User: The target is a DUF982 domain-containing protein from Mesorhizobium.

Target sequence: MVSLKTAKSGIAFPGDLALLKQVFDRVCVEEGIPVGSEQGERLSVIAMELFSDGEFDEAVLYERLRLYARLQESACPPTISKS

Starting antibody Fv, numbered sequentially along each chain: VH: QVQLPESGPRLVKPSETLSLTCSVSGESISRAGQNWTWIRQHPGKGLEWIGNIFYRRPPSYSPSLKTRLTISIDTSKNQFYLRLNSATAADTAVYYCARMQLIADSSGLFIMVIDVWGQGTTVTVSS VL: DIVMTQSPLSLPVTPGEPASISCRSSQSLLYSDGNNYLDWYLQKPGQSPQLLIYLASNRASGVPDRFSGSGSGTYFTLKISRVEAEDVGVYYCMQSLQGLYTFGQGTKVEIK

The two are predicted to dock like this:
Amino acid sequence: MVSLKTAKSGIAFPGDLALLKQVFDRVCVEEGIPVGSEQGERLSVIAMELFSDGEFDEAVLYERLRLYARLQESACPPTISKS
Amino acid sequence: QVQLPESGPRLVKPSETLSLTCSVSGESISRAGQNWTWIRQHPGKGLEWIGNIFYRRPPSYSPSLKTRLTISIDTSKNQFYLRLNSATAADTAVYYCARMQLIADSSGLFIMVIDVWGQGTTVTVSS
Amino acid sequence: DIVMTQSPLSLPVTPGEPASISCRSSQSLLYSDGNNYLDWYLQKPGQSPQLLIYLASNRASGVPDRFSGSGSGTYFTLKISRVEAEDVGVYYCMQSLQGLYTFGQGTKVEIK
Repeated sequence: MVSLKTAKSGIAFPGDLALLKQVFDRVCVEEGIPVGSEQGERLSVIAMELFSDGEFDEAVLYERLRLYARLQESACPPTISKS
Repeated sequence: QVQLPESGPRLVKPSETLSLTCSVSGESISRAGQNWTWIRQHPGKGLEWIGNIFYRRPPSYSPSLKTRLTISIDTSKNQFYLRLNSATAADTAVYYCARMQLIADSSGLFIMVIDVWGQGTTVTVSS
Repeated sequence: DIVMTQSPLSLPVTPGEPASISCRSSQSLLYSDGNNYLDWYLQKPGQSPQLLIYLASNRASGVPDRFSGSGSGTYFTLKISRVEAEDVGVYYCMQSLQGLYTFGQGTKVEIK
């Protein structure tokens, strides 16, 4: 049991919301994702899901959100076809 | 459509427990980003927040009511509950259940807002 | 505890004219992130409240541009540039700075 997740109430304190924004903005800049784009909107949904699951640790939020952003960008179709 | 009907006794005697149920229909009570909320309105007065609960997190309570208040959730029934012990006439009010929703605006601001309300139920505490 | 005080409590209006509602908090609502944690809700007759303005000045999606919010710190204003008949109802300010929400008393707007 991760104490950070189980110790937090459901209140959305300004400090927690501001942290979520800081991490979201940082990931968008680092991954080249415009905030208003489709990719930015998808990332904001993931950020809200992580927050709702109790992820308030900056490093954990950043790492997980960054991984989701990179997974959304990895779309390399197969180059081999047959006949 | 999400609907939040409230139910419970409309008359409560002083010193007894005020108990209300909010039945959530149209979505799962355990869905992410949502905070299930009780709000009341005293006769001729404005709104007063009572408390919130996220699924699988401890509830949060108004400090003025915290010592008498319990909010709980039952995901199998898709319901959440209000218990207010040691009721007094000062607890007479219209009681609303509500949903607070975490949203993101187009600039990436994250906010928690109240976006769905029940119809309200009047509870009178009287001898 | 943060006390929210609205003025006026009753506001008779004439359609087509501007209207203004103020909200005062007992403590500053400005957080270190630069945002004021003050929202405005409207409860139309027979309806659930709806969000109008969040973080003092941002219009919620679908809210007409005749609604605007301003202010910072302890004093906030909601303005309606041109009142329409559908704008009647009770307007509430609410603070969320401390995560323990408190509402103003409400301002009842009605056609005179």

All structures and binding effects here are model predictions, so experiments might show something different.

If you try light-chain D33I+Y37Q+L97I+G99F, what outcome would you anticipate?

Reply: A large predicted decline, with no reliable placement on the target. In the starting design, our first reference, light-chain Asp33 and Tyr37 rest against target Ala18 and Pro14. Losing those contacts may matter, but no mutation can be singled out.

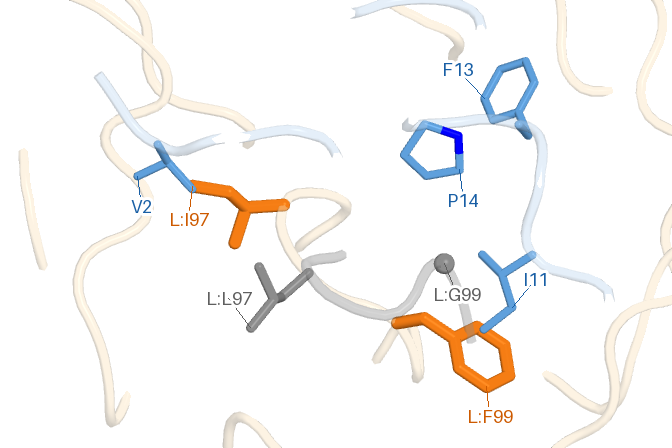
Light-chain G99F+L97I near target Ile11, Phe13 and Pro14, with old side chains gray, new ones orange and target residues blue. These views use one predicted model apiece and draw its polar contacts as dashes; the text counts only contacts that most of the models share.

User: True or false: heavy-chain F54Q+S60K+I103R+G108L changes predicted binding very little.

Reply: True. Heavy-chain Lys60 trades contacts with target Ser9 and Ile11 for Phe13. Heavy-chain Gln54 adds a hydrogen bond to the target's Ser52 backbone, and Leu108 reaches target Phe24 and Ser44, but neighboring contacts disappear. Gains and losses may cancel.

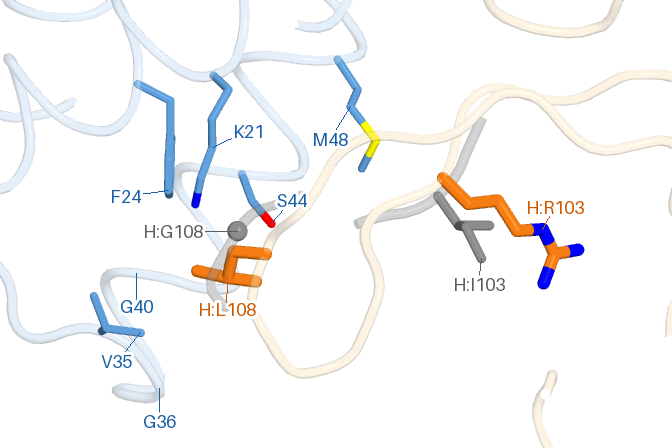
Heavy-chain G108L+I103R near target Phe24, Ser44 and Met48.

User: After light-chain L97F, does the antibody bind more or less avidly?

Reply: More avidly, the predictions suggest, and this becomes the reference. Like leucine, the new ring only grazes target Pro14. Heavy-chain Phe54 gains contact with target Ser52, but the local contacts do not explain the improvement.

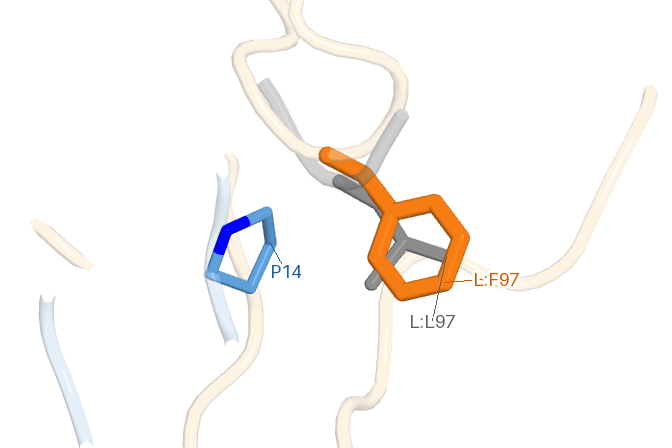
Light-chain L97F beside target Pro14.

User: Summarize the binding consequence of heavy-chain F110W.

Reply: Greatly reduced predicted binding. Heavy-chain Phe110, in CDR-H3, nestles among the target's helical residues Leu20, Lys21, Phe24, Ser44, Ala47 and Met48. Tryptophan loses Met48, as does heavy-chain Ala104, and heavy-chain Ser107 loses its hydrogen bond to target Lys21. The larger ring probably displaces the loop.

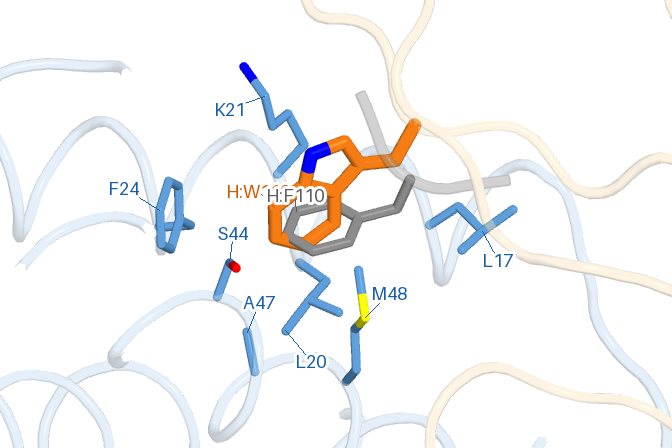
Heavy-chain F110W among target Leu20, Phe24, Ala47 and Met48.

User: Is heavy-chain R57H+L102S with light-chain Y31L+Y37L likely to make the antibody stickier?

Reply: No, it is predicted to be far less sticky, and its position is uncertain. The mutations replace heavy-chain Arg57, which hydrogen-bonds to target backbone, Leu102, which meets target Met48 and Phe51, and both light-chain rings against target Pro14. Several supports probably go at once.

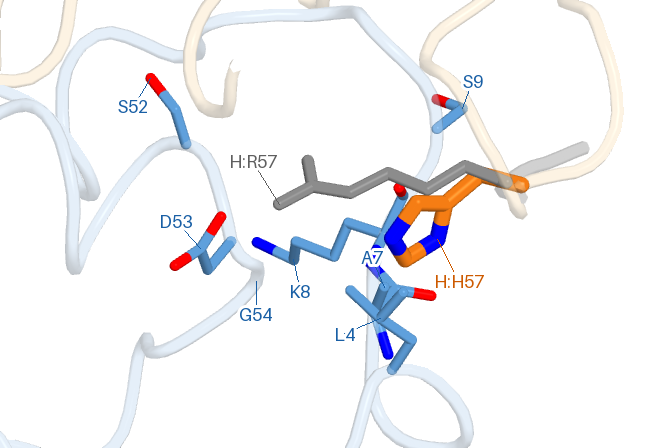
Heavy-chain R57H, laid onto the earlier design's pose, near target Lys8 and Ser52.

User: Is heavy-chain G33P+N35H+L109G with light-chain F97W a weaker or stronger partner?

Reply: Weaker, by prediction. Heavy-chain Pro33 reaches target Met48, His35 keeps the hydrogen bond to target Gly10, and light-chain Trp97 meets target Pro14. However, heavy-chain Leu109's packing and Ser107's hydrogen bond at target Lys21 both disappear, perhaps because glycine loosens the loop.

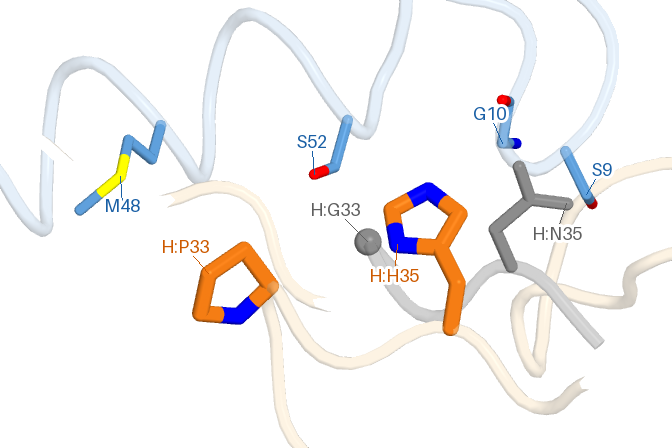
Heavy-chain N35H+G33P near target Ser9, Gly10 and Met48.

User: What would you expect from heavy-chain I103L+S106G+F110K with light-chain G99P?

Reply: A steep predicted decline, without a dependable bound structure. Replacing heavy-chain Phe110 with charged lysine at a largely hydrophobic site is a plausible cause, though the other mutations may contribute.

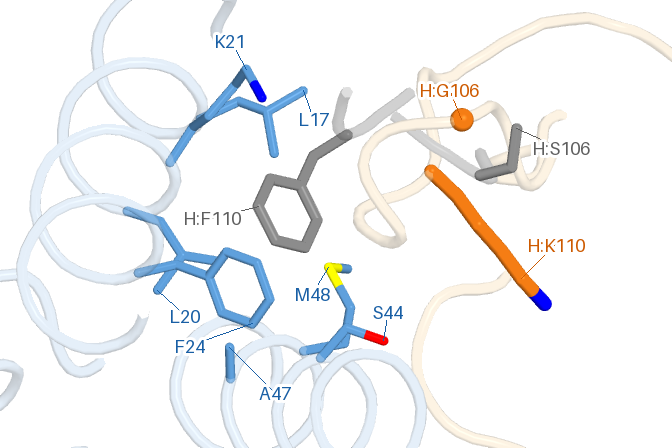
Heavy-chain F110K+S106G near target Leu20, Phe24 and Met48.

User: True or false: heavy-chain R57Y leaves predicted binding close to the reference.

Reply: True. This CDR-H2 arginine hydrogen-bonds to the backbone of target Lys8, Phe51 and Ser52. Tyrosine instead lies against target Ala7 and Lys8 and bonds to the Asp53 backbone. A positive charge seems dispensable here. The reference keeps arginine.

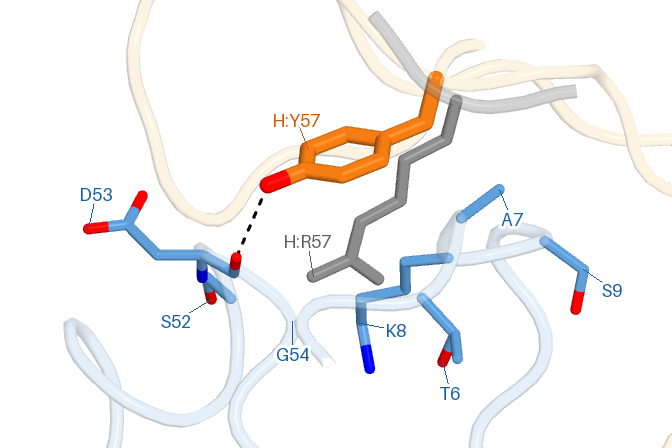
Heavy-chain R57Y near target Ala7, Lys8 and Asp53.

User: Does heavy-chain L102M make binding more or less avid?

Reply: Neither; predicted binding looks unchanged. Flexible methionine keeps target Met48 and Phe51 and also reaches Leu20, while light-chain Tyr101 loses its hydrogen bond to target Ala12. Either hydrophobic side chain seems to fit, and leucine stays.

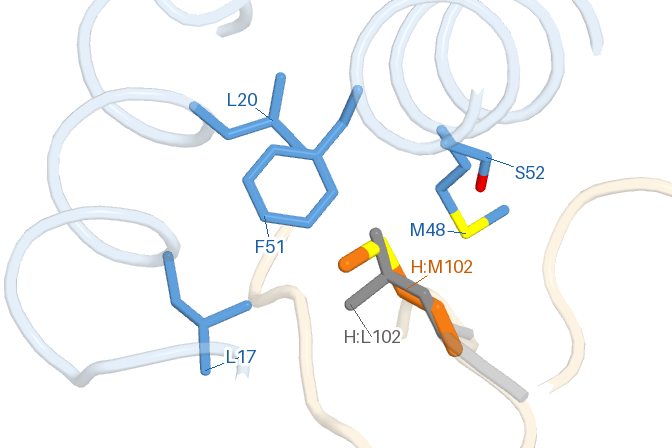
Heavy-chain L102M near target Leu20, Met48 and Phe51.

User: Sum up the effect of heavy-chain N52G+G108E+L109I with light-chain Y37G.

Reply: Sharply reduced predicted binding, with no convincing docked arrangement. Light-chain Gly37 has no ring to offer target Pro14, and heavy-chain Glu108 puts a charge where glycine skirts target Phe24 and Val35. Either could hurt.

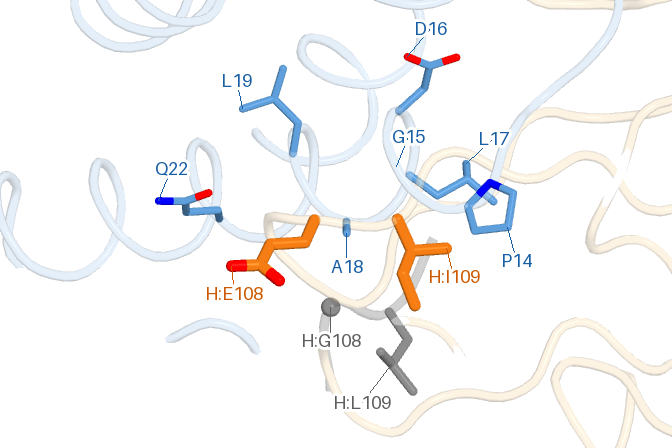
Heavy-chain G108E+L109I, laid onto the earlier design's pose, near target Pro14, Leu17 and Ala18.

User: Is heavy-chain P58E likely to add stickiness?

Reply: No, predicted binding is about the same. Proline and glutamate both merely brush target Ser9, which may explain the tolerance, although heavy-chain Arg57 loses its hydrogen bond to target Lys8. The reference is unchanged.

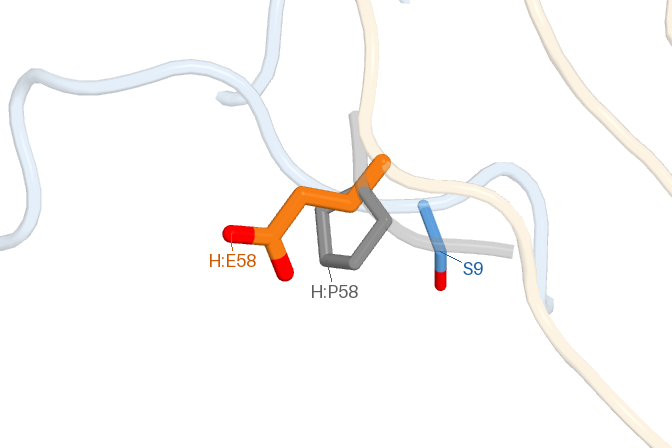
Heavy-chain P58E beside target Ser9.

User: Is heavy-chain P58F+G108L with light-chain Y37D+G99W a stronger or weaker partner?

Reply: Far weaker in the prediction, which cannot place it reliably. Heavy-chain Leu108 is tolerated in an earlier design, so suspicion falls more on the others, including light-chain Asp37, a charge replacing the ring against target Pro14.

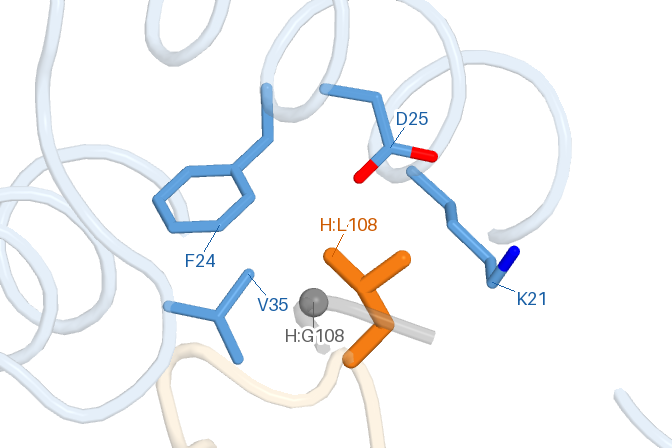
Heavy-chain G108L near target Lys21, Phe24 and Val35.

User: What do you anticipate for heavy-chain P58E+L102M with light-chain S96D+Y101F?

Reply: A predicted improvement, and all these mutations enter the reference. Heavy-chain Met102 now spans target Leu17, Leu20, Met48 and Phe51, and heavy-chain Glu58 forms a backbone hydrogen bond with target Lys8. Light-chain Phe101 trades the hydrogen bond to target Ala12 for packing against Ile11, while light-chain Asp96 stays peripheral. Each heavy-chain mutation is neutral alone, so the gain presumably needs the light-chain mutations or the combination.

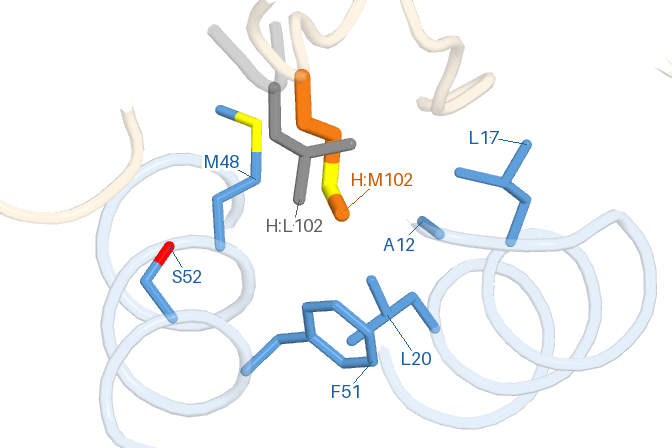
Heavy-chain L102M among target Leu17, Leu20, Met48 and Phe51.

User: True or false: heavy-chain G108I+F110Y with light-chain D33T+D96G hardly alters predicted binding.

Reply: False; it deteriorates greatly, and the bound arrangement is uncertain. Heavy-chain Tyr110 brings a hydroxyl to the mostly nonpolar site that phenylalanine fills, and light-chain Asp33, against target Ala18, is also replaced. The individual effects cannot be separated.

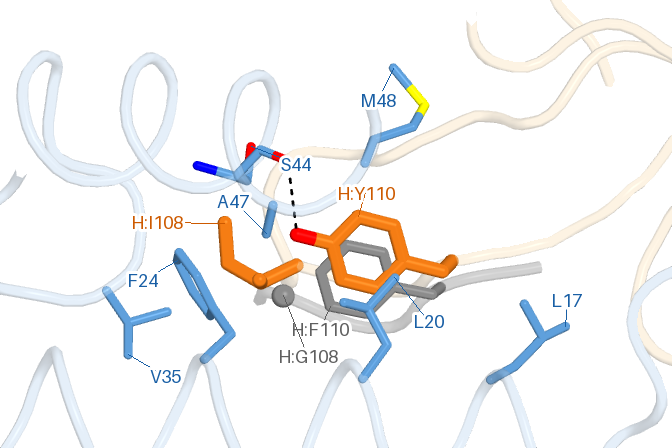
Heavy-chain F110Y+G108I near target Leu20, Phe24, Val35 and Met48.

User: With heavy-chain F54A+L109G and light-chain Y37F+G99T, is binding more or less avid?

Reply: Less avid, according to the predictions. Light-chain Phe37 preserves contact with target Pro14 and Leu17, and light-chain Thr99 gains target Phe13. Trimming heavy-chain Phe54 and Leu109, however, removes packing against target Gly10 and Lys21, and heavy-chain Ala104 loses target Met48. Those losses may outweigh the gains.

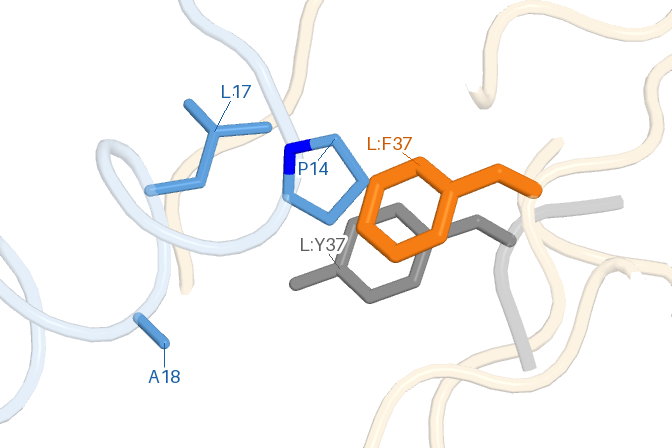
Light-chain Y37F beside target Pro14, Leu17 and Ala18.

User: Summarize what heavy-chain A104V does to binding.

Reply: It reduces predicted binding. Alanine sits against target Met48, whereas valine meets Ser44 instead, and heavy-chain Asn35 loses its hydrogen bond to target Gly10. The branched side chain may be too bulky, shifting the fit.

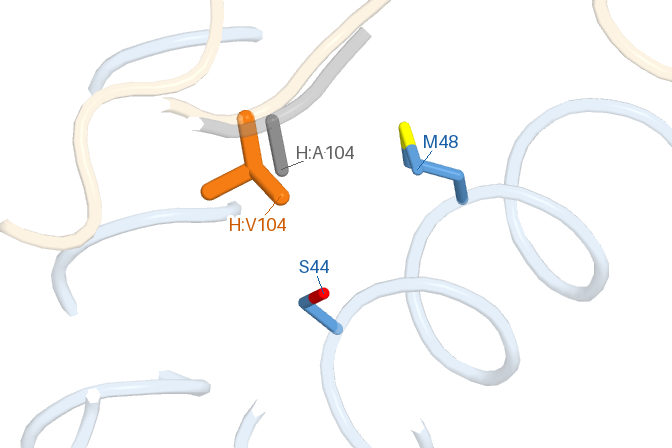
Heavy-chain A104V near target Ser44 and Met48.

User: Is heavy-chain R57Y+L109Q+V113I with light-chain G99L likely to be stickier?

Reply: Yes, it is predicted to be stickier and becomes the reference. Light-chain Leu99 presses against target Phe13, which glycine only grazes, and light-chain Phe101 joins it. Heavy-chain Tyr57 lies along target Lys8, Ser9 and Gly10, moving its hydrogen bond from the Ser52 backbone to Gly54. Heavy-chain Arg56 gains a salt bridge to target Asp53. Heavy-chain Gln109 loosens contact with target Lys21, and Ile113 makes no lasting contact. Covering Phe13 plausibly helps, but no mutation earns the credit alone.

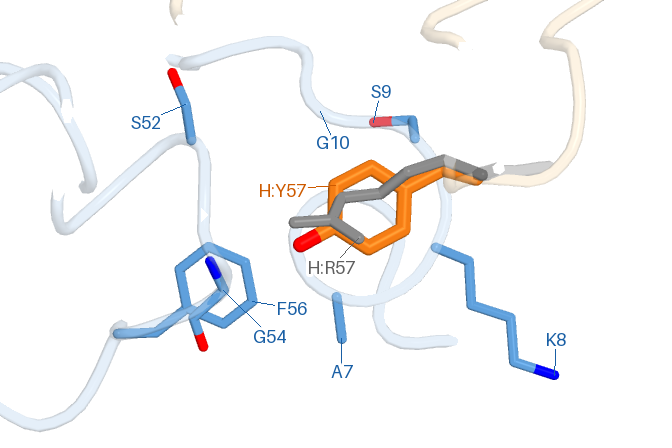
Heavy-chain R57Y near target Lys8, Ser9, Gly10 and Gly54.

User: Which design is best overall?

Reply: That last one, with a confidently modelled interface and far better predicted binding than the start. It carries heavy-chain R57Y+P58E+L102M+L109Q+V113I and light-chain S96D+L97F+G99L+Y101F.

Final sequence: VH: QVQLPESGPRLVKPSETLSLTCSVSGESISRAGQNWTWIRQHPGKGLEWIGNIFYRYEPSYSPSLKTRLTISIDTSKNQFYLRLNSATAADTAVYYCARMQMIADSSGQFIMIIDVWGQGTTVTVSS VL: DIVMTQSPLSLPVTPGEPASISCRSSQSLLYSDGNNYLDWYLQKPGQSPQLLIYLASNRASGVPDRFSGSGSGTYFTLKISRVEAEDVGVYYCMQDFQLLFTFGQGTKVEIK

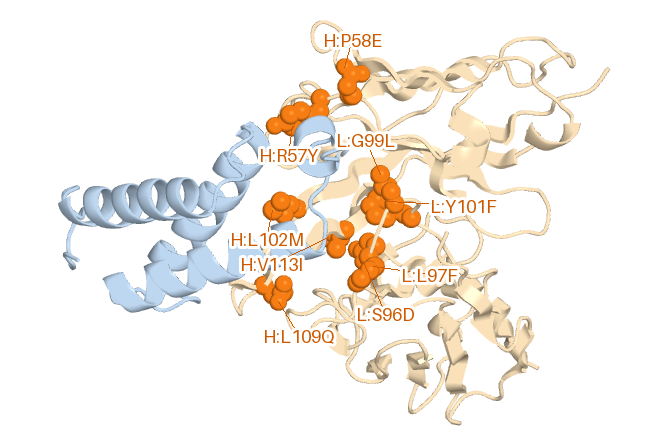
The final complex, with the target pale blue, the antibody pale orange and side chains that differ from the start as orange spheres.

User: What does this target want from a binder?

Reply: The predictions favor closely fitted hydrophobic side chains against the target's helices around Leu20, Phe24 and Met48: phenylalanine at heavy-chain 110, small alanine at 104, and leucine or methionine at 102.

They also favor an aromatic ring at light-chain 37, with light-chain Tyr31, against target Pro14, and phenylalanine at light-chain 97 nearby. Light-chain Leu99 and Phe101 cover target Phe13, though their support comes only from combined mutations.

Polar contacts complete the modelled interface: heavy-chain Asn35 bonds to the target's Gly10 backbone, heavy-chain Arg56 pairs with target Asp53, and arginine or tyrosine at heavy-chain 57 bonds to nearby target backbone.

The clearest things to avoid are enlarging heavy-chain Phe110 or Ala104. Designs with lysine or tyrosine at heavy-chain 110, glycine at heavy-chain 109, or no ring at light-chain 37 also fare poorly in the predictions, although always alongside other mutations.